# A minibinder for a TrfB-related DNA-binding protein

The starting design is a 76-residue minibinder that lays its one strand alongside a strand of the target, a TrfB-related DNA-binding protein from Burkholderia. Its first and third helices rest against the target's C-terminal helix.

Target sequence: MTIREINGEATITDAEFKAATERQKTKLGPTSIAAAYSVVVNGERPADVARAMGVSRQLVHRAAKQVRALHLEDKAYPPDWVEARVVAPADMLDRFRDQVERMRRKAMKLIGSE

Starting binder: SNSYKYYVASLVSVEKLLKIMSEVYGNGDSREKQIRKLKEILKELKEALKEDGGKSNKLKLLIDAVEEMIEELEAQ

This is the structural model for those sequences.
């Protein structure tokens, strides 16, 4: 029985993107929002987005990272965690979810106490 | 039937936790071998935390998680 990560970070929905970026409208300019959308919602590669928009790869990476962090905070996760796609049997996914939930609770407690 | 069915899911975690759980639970190892792998990983994590001066919250969380997994396997 084998467990595998699927390559690439998970995409989010248009609705999730809008929810995440509403809190940051004054901090993220239109260029950064468009770059982030292309990566995070459409799953485009940062290099391709940077080329198409005429901006640096660094700008695109930073914009996408900022939105992913906000999205994770919307789901009550630490902003520096990652969302990955996994292929596994149901019992293994349940084991993953249980362990992750316990870790999330501890992580959020640490952030609140510091 | 359901025991062989594979699902795609999105999981949010510290990246290293997914790798640890995949290595330990994803290879069809015996329970005893799973415990041995986790104990080796625990030793490595504790050494990494010591080298970090005890500061990394991610390492502390990983150590706690690995200890919980060992306890659960040993209780079976």
């Amino acid at each position: 029985m084998t467990i595998r990560e699927i390559n690439g970070e998970a995409t989010i929905t248009d609705a999730e993107f809008k929810a995440a970026t509403e809190r940051q409208k004054t901090k993220l300019g239109p260029t950064s929002i468009a770059a982030a959308y292309s990566v995070v919602v459409n799953g485009e590669r940062p290099a391709d987005v940077a080329r198409a928009m005429g901006v640096s790869r660094q700008l695109v990476h930073r914009a996408a990272k900022q939105v992913r962090a906000l999205h994770l905070e919307d789901k009550a996760y630490p902003p520096d965690w990652v969302e990955a796609r996994v292929v596994a049997p149901a019992d293994m996914l349940d084991r993953f979810r249980d362990q992750v939930e316990r870790m999330r609770r501890k992580a959020m407690k640490l952030i609140g106490s510091e | 039937s359901n025991s062989y069915k594979y699902y795609v899911a999105s999981l949010v975690s510290v990246e290293k936790l997914l790798k640890i759980m995949s290595e330990v639970y994803g290879n069809g190892d015996s329970r005893e071998k799973q415990i041995r792998k986790l104990k080796e990983i625990l030793k490595e994590l504790k050494e990494a935390l010591k080298e970090d001066g005890g500061k990394s919250n991610k390492l502390k969380l990983l150590i706690d998680a690995v200890e919980e997994m060992i306890e659960e396997l040993e209780a079976q």

Binder Y7, A9, L11 and S13 form backbone hydrogen bonds with target A88, V86, A84 and V82, respectively. Binder L17, L18, M21 and Y25 cover the target helix around F96, while binder L61 sits farther along it and E68 and E72 pair with target R102.

All structures and binding outcomes here are computed, not measured. Each mutant is compared with the working design, the best one so far.

## E15A+Y25F+L61I+E72N

This mutant is predicted to diminish binding sharply. In the starting design, binder E15 touches target V82, Y25 lies against target M92 and R95, and L61 nestles among target M103, K106, A107 and L110. E72N removes the charge that pairs with target R102, a plausible cost. The mutant has no reliable modelled placement, however, so its new contacts are unknown.

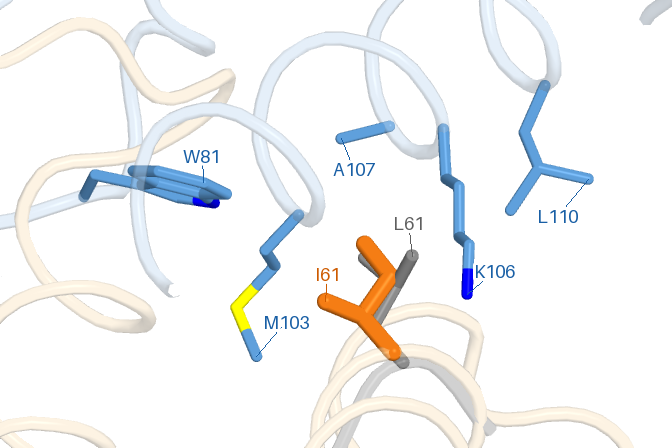
L61I, overlaid on the earlier pose near target M103, K106, A107 and L110, with the old side chain gray, the new one orange and target residues blue. Only one of the repeated predictions is pictured each time, with dashes for its possible hydrogen bonds; the text follows the consensus of the predictions, so the two can differ.

## Y6L+V14I+K58W+A65Y

Predicted binding falls steeply with these replacements. Binder Y6 loses the ring that covers target V87, A88 and P89, and K58 loses its salt bridge to target D80. V14, beside target W81 and M103, and A65, beside target Q99, both grow. Lost contacts or crowding could be responsible, but the complex is too uncertain to tell.

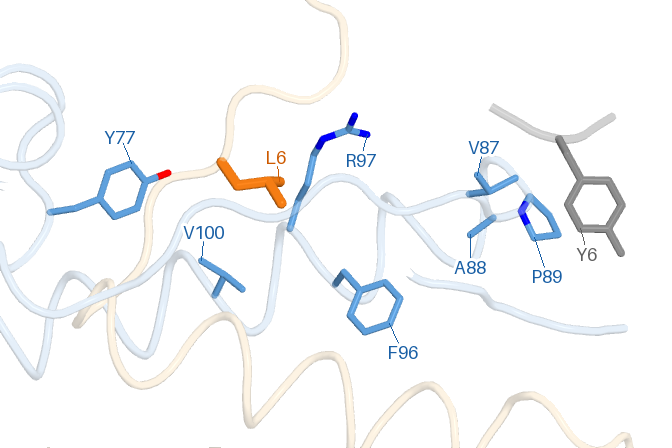
Y6L, overlaid on the earlier pose near target V87, A88 and P89.

## S13R+L61Y

The pair is predicted to diminish binding greatly. Binder S13 sits against target V100, a nonpolar spot that may suit a charged arginine poorly. Tyrosine at 61 must fit where leucine meets target M103 and A107. Both explanations are inferences, since no dependable pose emerges.

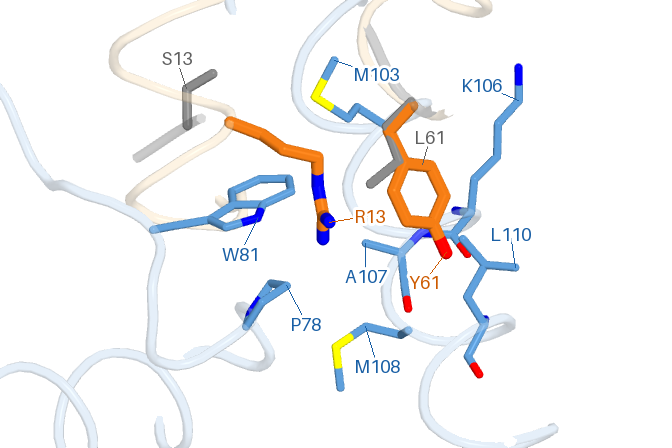
S13R+L61Y, overlaid on the earlier pose near target W81, M103, K106 and A107.

## S10F+V12W+V14L+A65H

Here the prediction is for much weaker binding. Every replacement adds bulk: binder S10 adjoins target E83, V12 fits among target L72, Y77, W81 and E83, V14 meets target W81 and M103, and A65 meets target Q99. Large rings may overfill the space beside the paired strands, though the mutant's placement is unresolved.

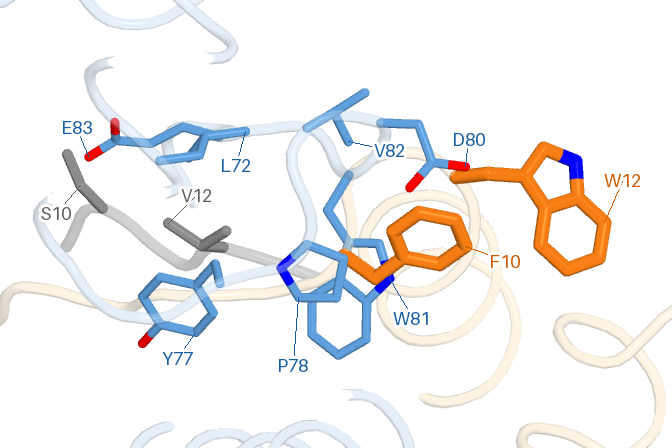
S10F+V12W, overlaid on the earlier pose near target L72, Y77, W81 and E83.

## L11F+L18N+M21Q+E72D

Together these are predicted to diminish binding severely, leaving no trustworthy arrangement of the chains. Binder L11, L18 and M21 all touch target F96. Making the last two polar probably weakens that hydrophobic cluster, while L11F changes its shape. E72D also shortens the reach toward target R102.

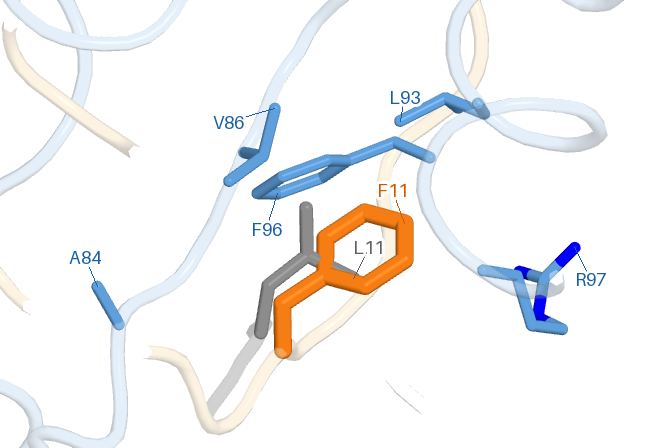
L11F with target A84, V86, L93, F96 and R97.

## S10K+N57R

A large drop in predicted binding follows. Lysine at binder position 10 could in principle pair with neighboring target E83. Arginine at 57 replaces an asparagine that touches target L110 and hydrogen-bonds to target E114. Acidic partners are thus near both new charges, yet no convincing complex forms, and the old contacts do not explain why.

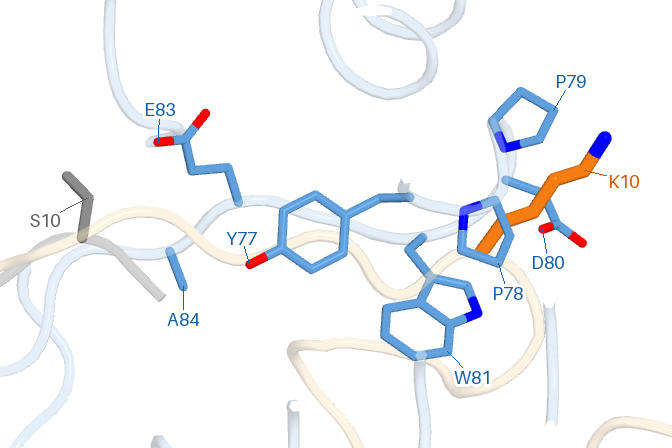
S10K, overlaid on the earlier pose near target Y77, W81 and E83.

## L61M+E72R

This combination is predicted to diminish binding markedly. Methionine keeps binder position 61 hydrophobic against the target helix, but E72R turns the salt-bridge partner of target R102 into a like charge. Repulsion is a reasonable suspect, although no credible pose is available to check it.

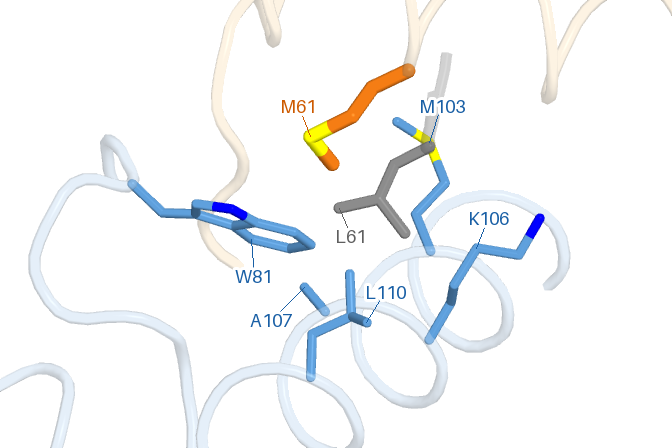
L61M with target M103, K106, A107 and L110.

## L61M+D64E

Computed binding is again far weaker, with the docking uncertain. Binder D64 only grazes target K106, and glutamate preserves its charge. L61M recurs without E72R, which raises suspicion that leucine's branched shape matters near target M103 and A107, but neither mutant tests it alone.

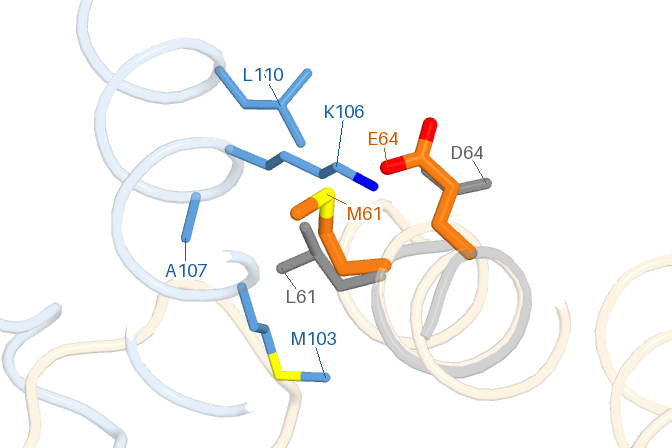
L61M+D64E, overlaid on the earlier pose near target M103, K106, A107 and L110.

## V14R+S22M

These replacements are predicted to diminish binding heavily. Binder V14 offers a compact nonpolar surface to target W81 and M103, where arginine brings length and charge. S22 merely brushes target I3 and F96. Methionine might reach them better, but the model cannot place this mutant with any certainty.

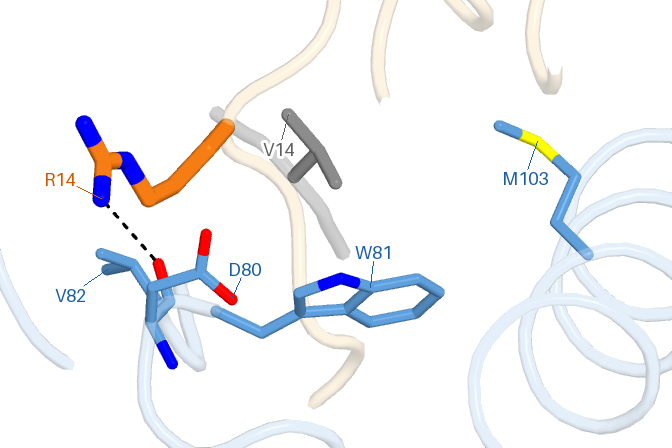
V14R with target D80, W81, V82 and M103.

## Y6K+S10K+V12G+M21F

The mutant is predicted to diminish binding, though less drastically than those before it. Y6K removes the binder's ring from target V87 through P89, and S10K adds charge beside target E83. V12G gives up packing against target L72, Y77 and W81 and may loosen the strand. M21F puts a ring near target F96. With the pose unsettled, their effects cannot be separated.

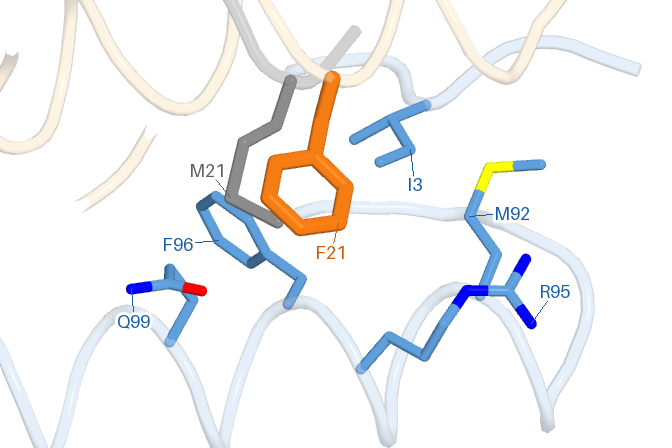
M21F with target I3, M92, R95, F96 and Q99.

## V8E+L62V

This pair is predicted to boost binding. Binder V8 lies against target I6 and R85; glutamate instead packs along target R85 and V87 and forms a salt bridge with R85. Binder L62 has only a glancing contact with target M103, and valine makes no lasting one.

Elsewhere, binder S10 gains a hydrogen bond to target E83, Y6 reaches target R4 and L18 reaches target V82. Binder L17 and M21 release target Q99, and M21 also leaves target R95. The new charge pair is the likeliest benefit, though it is not tested alone. Both replacements enter the working design.

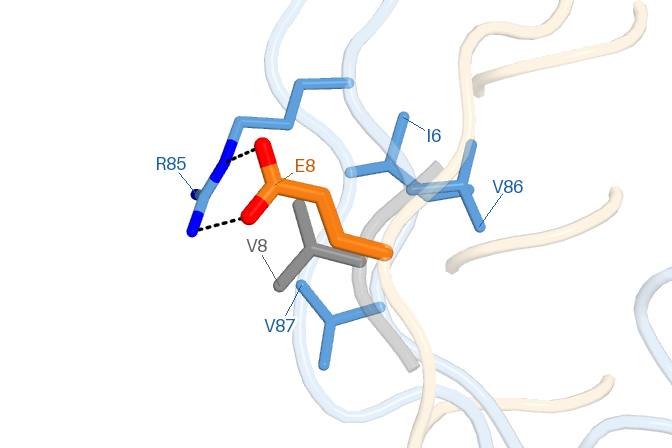
V8E with target I6, R85, V86 and V87.

## E8L+S13R

Against the updated working design, predicted binding drops sharply. Leucine at binder position 8 cannot keep the salt bridge to target R85, and arginine at 13 again brings charge toward target V100. Either could contribute, and no firm pose distinguishes them.

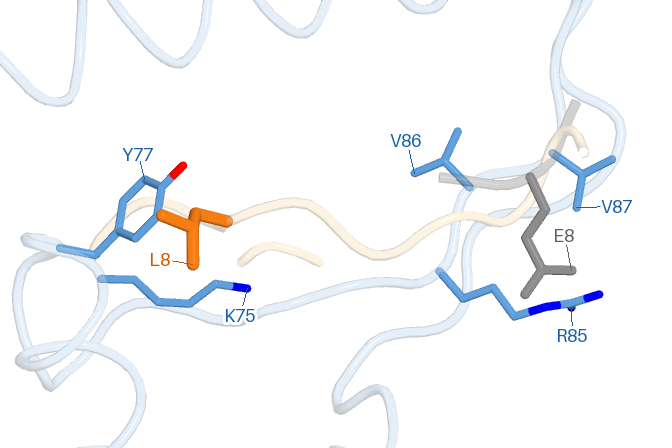
E8L, overlaid on the earlier pose near target R85, V86 and V87.

## A9E+Y25R

The change is predicted to diminish binding substantially. Binder A9 faces target L93, and Y25 now rests on target I3 and F96, with backbone hydrogen bonds to target T2 and I3. Both replacements put charges against hydrophobic surfaces, which may be why no well-defined complex appears.

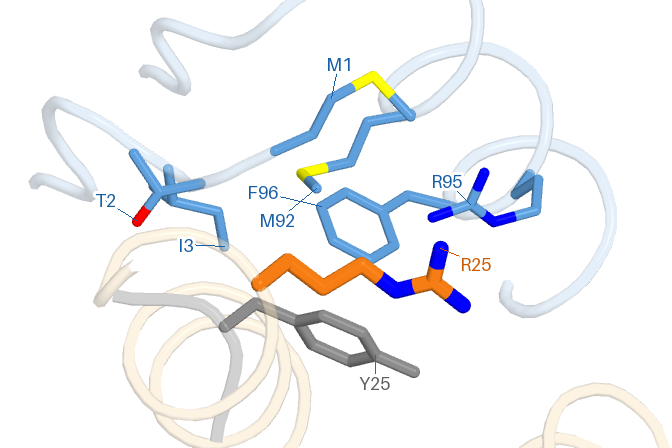
Y25R, overlaid on the earlier pose near target T2, I3, M92 and F96.

## Y7I+S10H+V14L+D64Y

Much weaker binding is predicted, and the binder's position is indeterminate. Y7I removes the ring lying on target A90, S10H replaces the hydrogen-bond partner of target E83, and V14L reshapes the contact with target W81 and M103. D64Y forfeits a salt bridge that the working design makes to target K106. Any of these could matter.

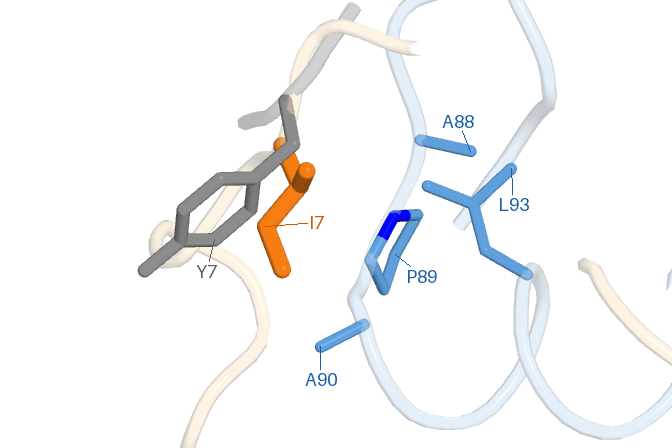
Y7I with target A88, P89, A90 and L93.

## Y4D+S13P

These two are predicted to diminish binding, and the binder shifts. Aspartate at 4 loses the tyrosine's contact with target M1. Proline at 13 touches target M103 instead of V100, and the backbone hydrogen bond to target V82 disappears, consistent with proline's lack of an amide hydrogen.

Binder V14 picks up target V100 and L17 gains target F96 and Q99, but Y6 leaves target R4, V87 and A88. Disturbed strand pairing probably outweighs the new packing.

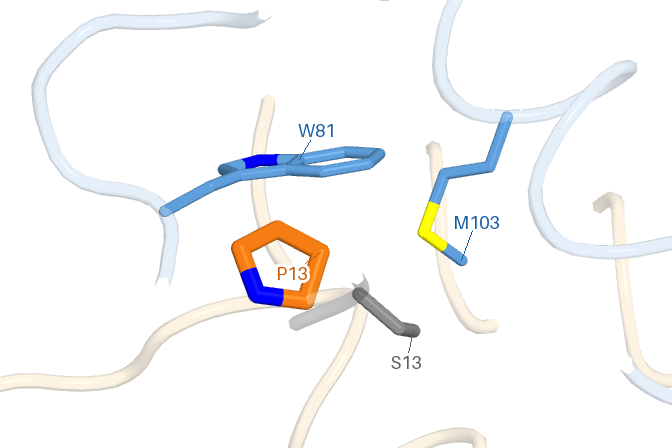
S13P near target W81 and M103, with the old binder overlaid on the new pose.

## L61F+M69L

Predicted binding suffers a large loss. Binder M69 scarcely reaches target Q99, whereas L61 is well surrounded by target M103, K106, A107 and L110. A rigid ring may fit there poorly. The mutant's contacts are unresolved, but isoleucine, tyrosine and methionine at 61 also appear only in losing mutants, suggesting a preference for leucine.

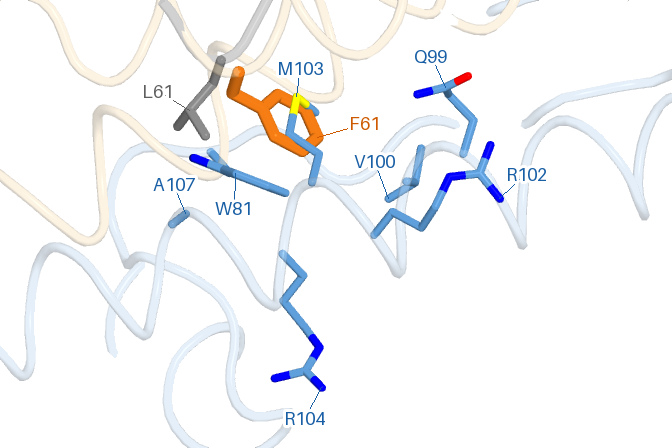
L61F, overlaid on the earlier pose near target W81, M103 and A107.

## E8Q+A9I+L11F+V12I

This set is predicted to diminish binding strongly, with no secure pose. E8Q neutralizes the partner of target R85. A9I adds bulk against target L93, as does L11F against target V86, F96, R97 and V100, possibly prying the strands apart. V12I slightly enlarges the binder's side chain beside target L72, Y77 and W81.

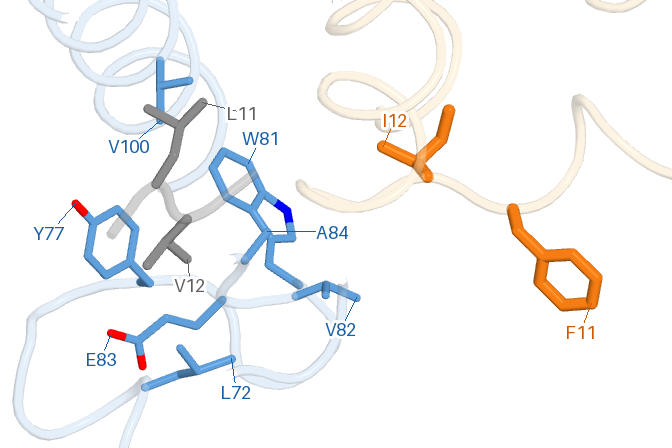
L11F+V12I, overlaid on the earlier pose near target L72, Y77, W81, A84 and V100.

## V12I+S13F+M21F+E68D

These replacements are predicted to boost binding greatly. Binder I12 keeps valine's contacts and adds target K75. F13 retains the backbone hydrogen bond to target V82 and extends its packing from target V100 to V82, A84, V86 and F96. F21 reaches target I3, R95 and Q99 as well as F96. D68 keeps its hydrogen bond to target Q99 and salt bridge to R102, but loses target K106.

Binder E8 also gains target I6 and L17 gains target F96 and Q99, while packing is lost between binder Y6, S10 and L18 and target R4, E83 and V82, respectively.

The likely explanation is a better-filled hydrophobic space between the target's strand and helix, though no single replacement can claim the credit. V12I and M21F both occur in earlier losing mutants, showing how little a combined result says about each part. All four are kept.

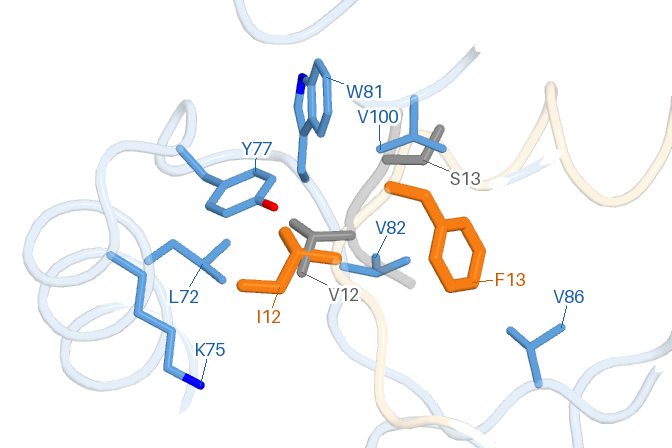
V12I+S13F with target L72, K75, Y77, W81, V82, V86 and V100.

## The final design

The best design overall carries V8E+V12I+S13F+M21F+L62V+E68D. Its interface is modelled with confidence, and it is predicted to bind much better than the starting design.

Final binder: SNSYKYYEASLIFVEKLLKIFSEVYGNGDSREKQIRKLKEILKELKEALKEDGGKSNKLKLVIDAVEDMIEELEAQ

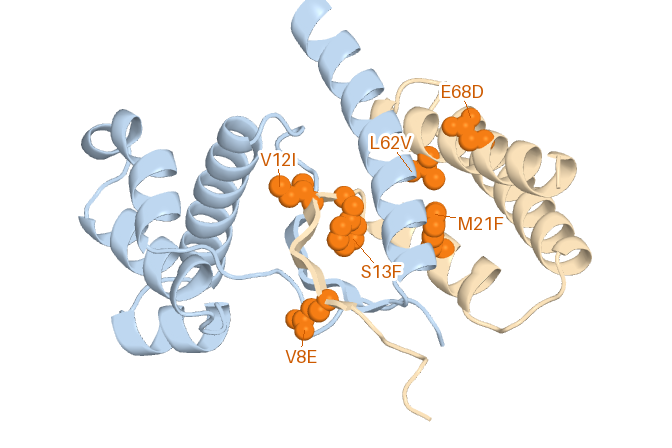
The whole final complex, with the target pale blue, the binder pale orange and side chains that differ from the start as orange spheres.

## What this target wants

The predictions favor an unbroken strand pairing between binder positions 7, 9, 11 and 13 and target V82 through A88. Toward the target helix, they favor small alanine at binder position 9, leucine at 11 and phenylalanine at 13, with L17, L18 and F21 completing a hydrophobic cluster around target F96. On the strand's other face, they favor an acid at 8 for target R85, serine at 10 for target E83, and a branched aliphatic residue at 12 for target L72, Y77 and W81.

Around this core, the favored binder retains tyrosines at 6, 7 and 25, valine at 14 and leucine at 61. Its K58 pairs with target D80, and acids at 64, 68 and 72 meet target K106 and R102.

The predictions argue against proline in the paired strand, charged or polar groups in the hydrophobic cluster, lost salt bridges to target R85 or R102, and extra bulk at binder positions 9, 10, 11, 14 and 61. These cautions are tentative, because every mutant combines replacements and most give no reliable structure.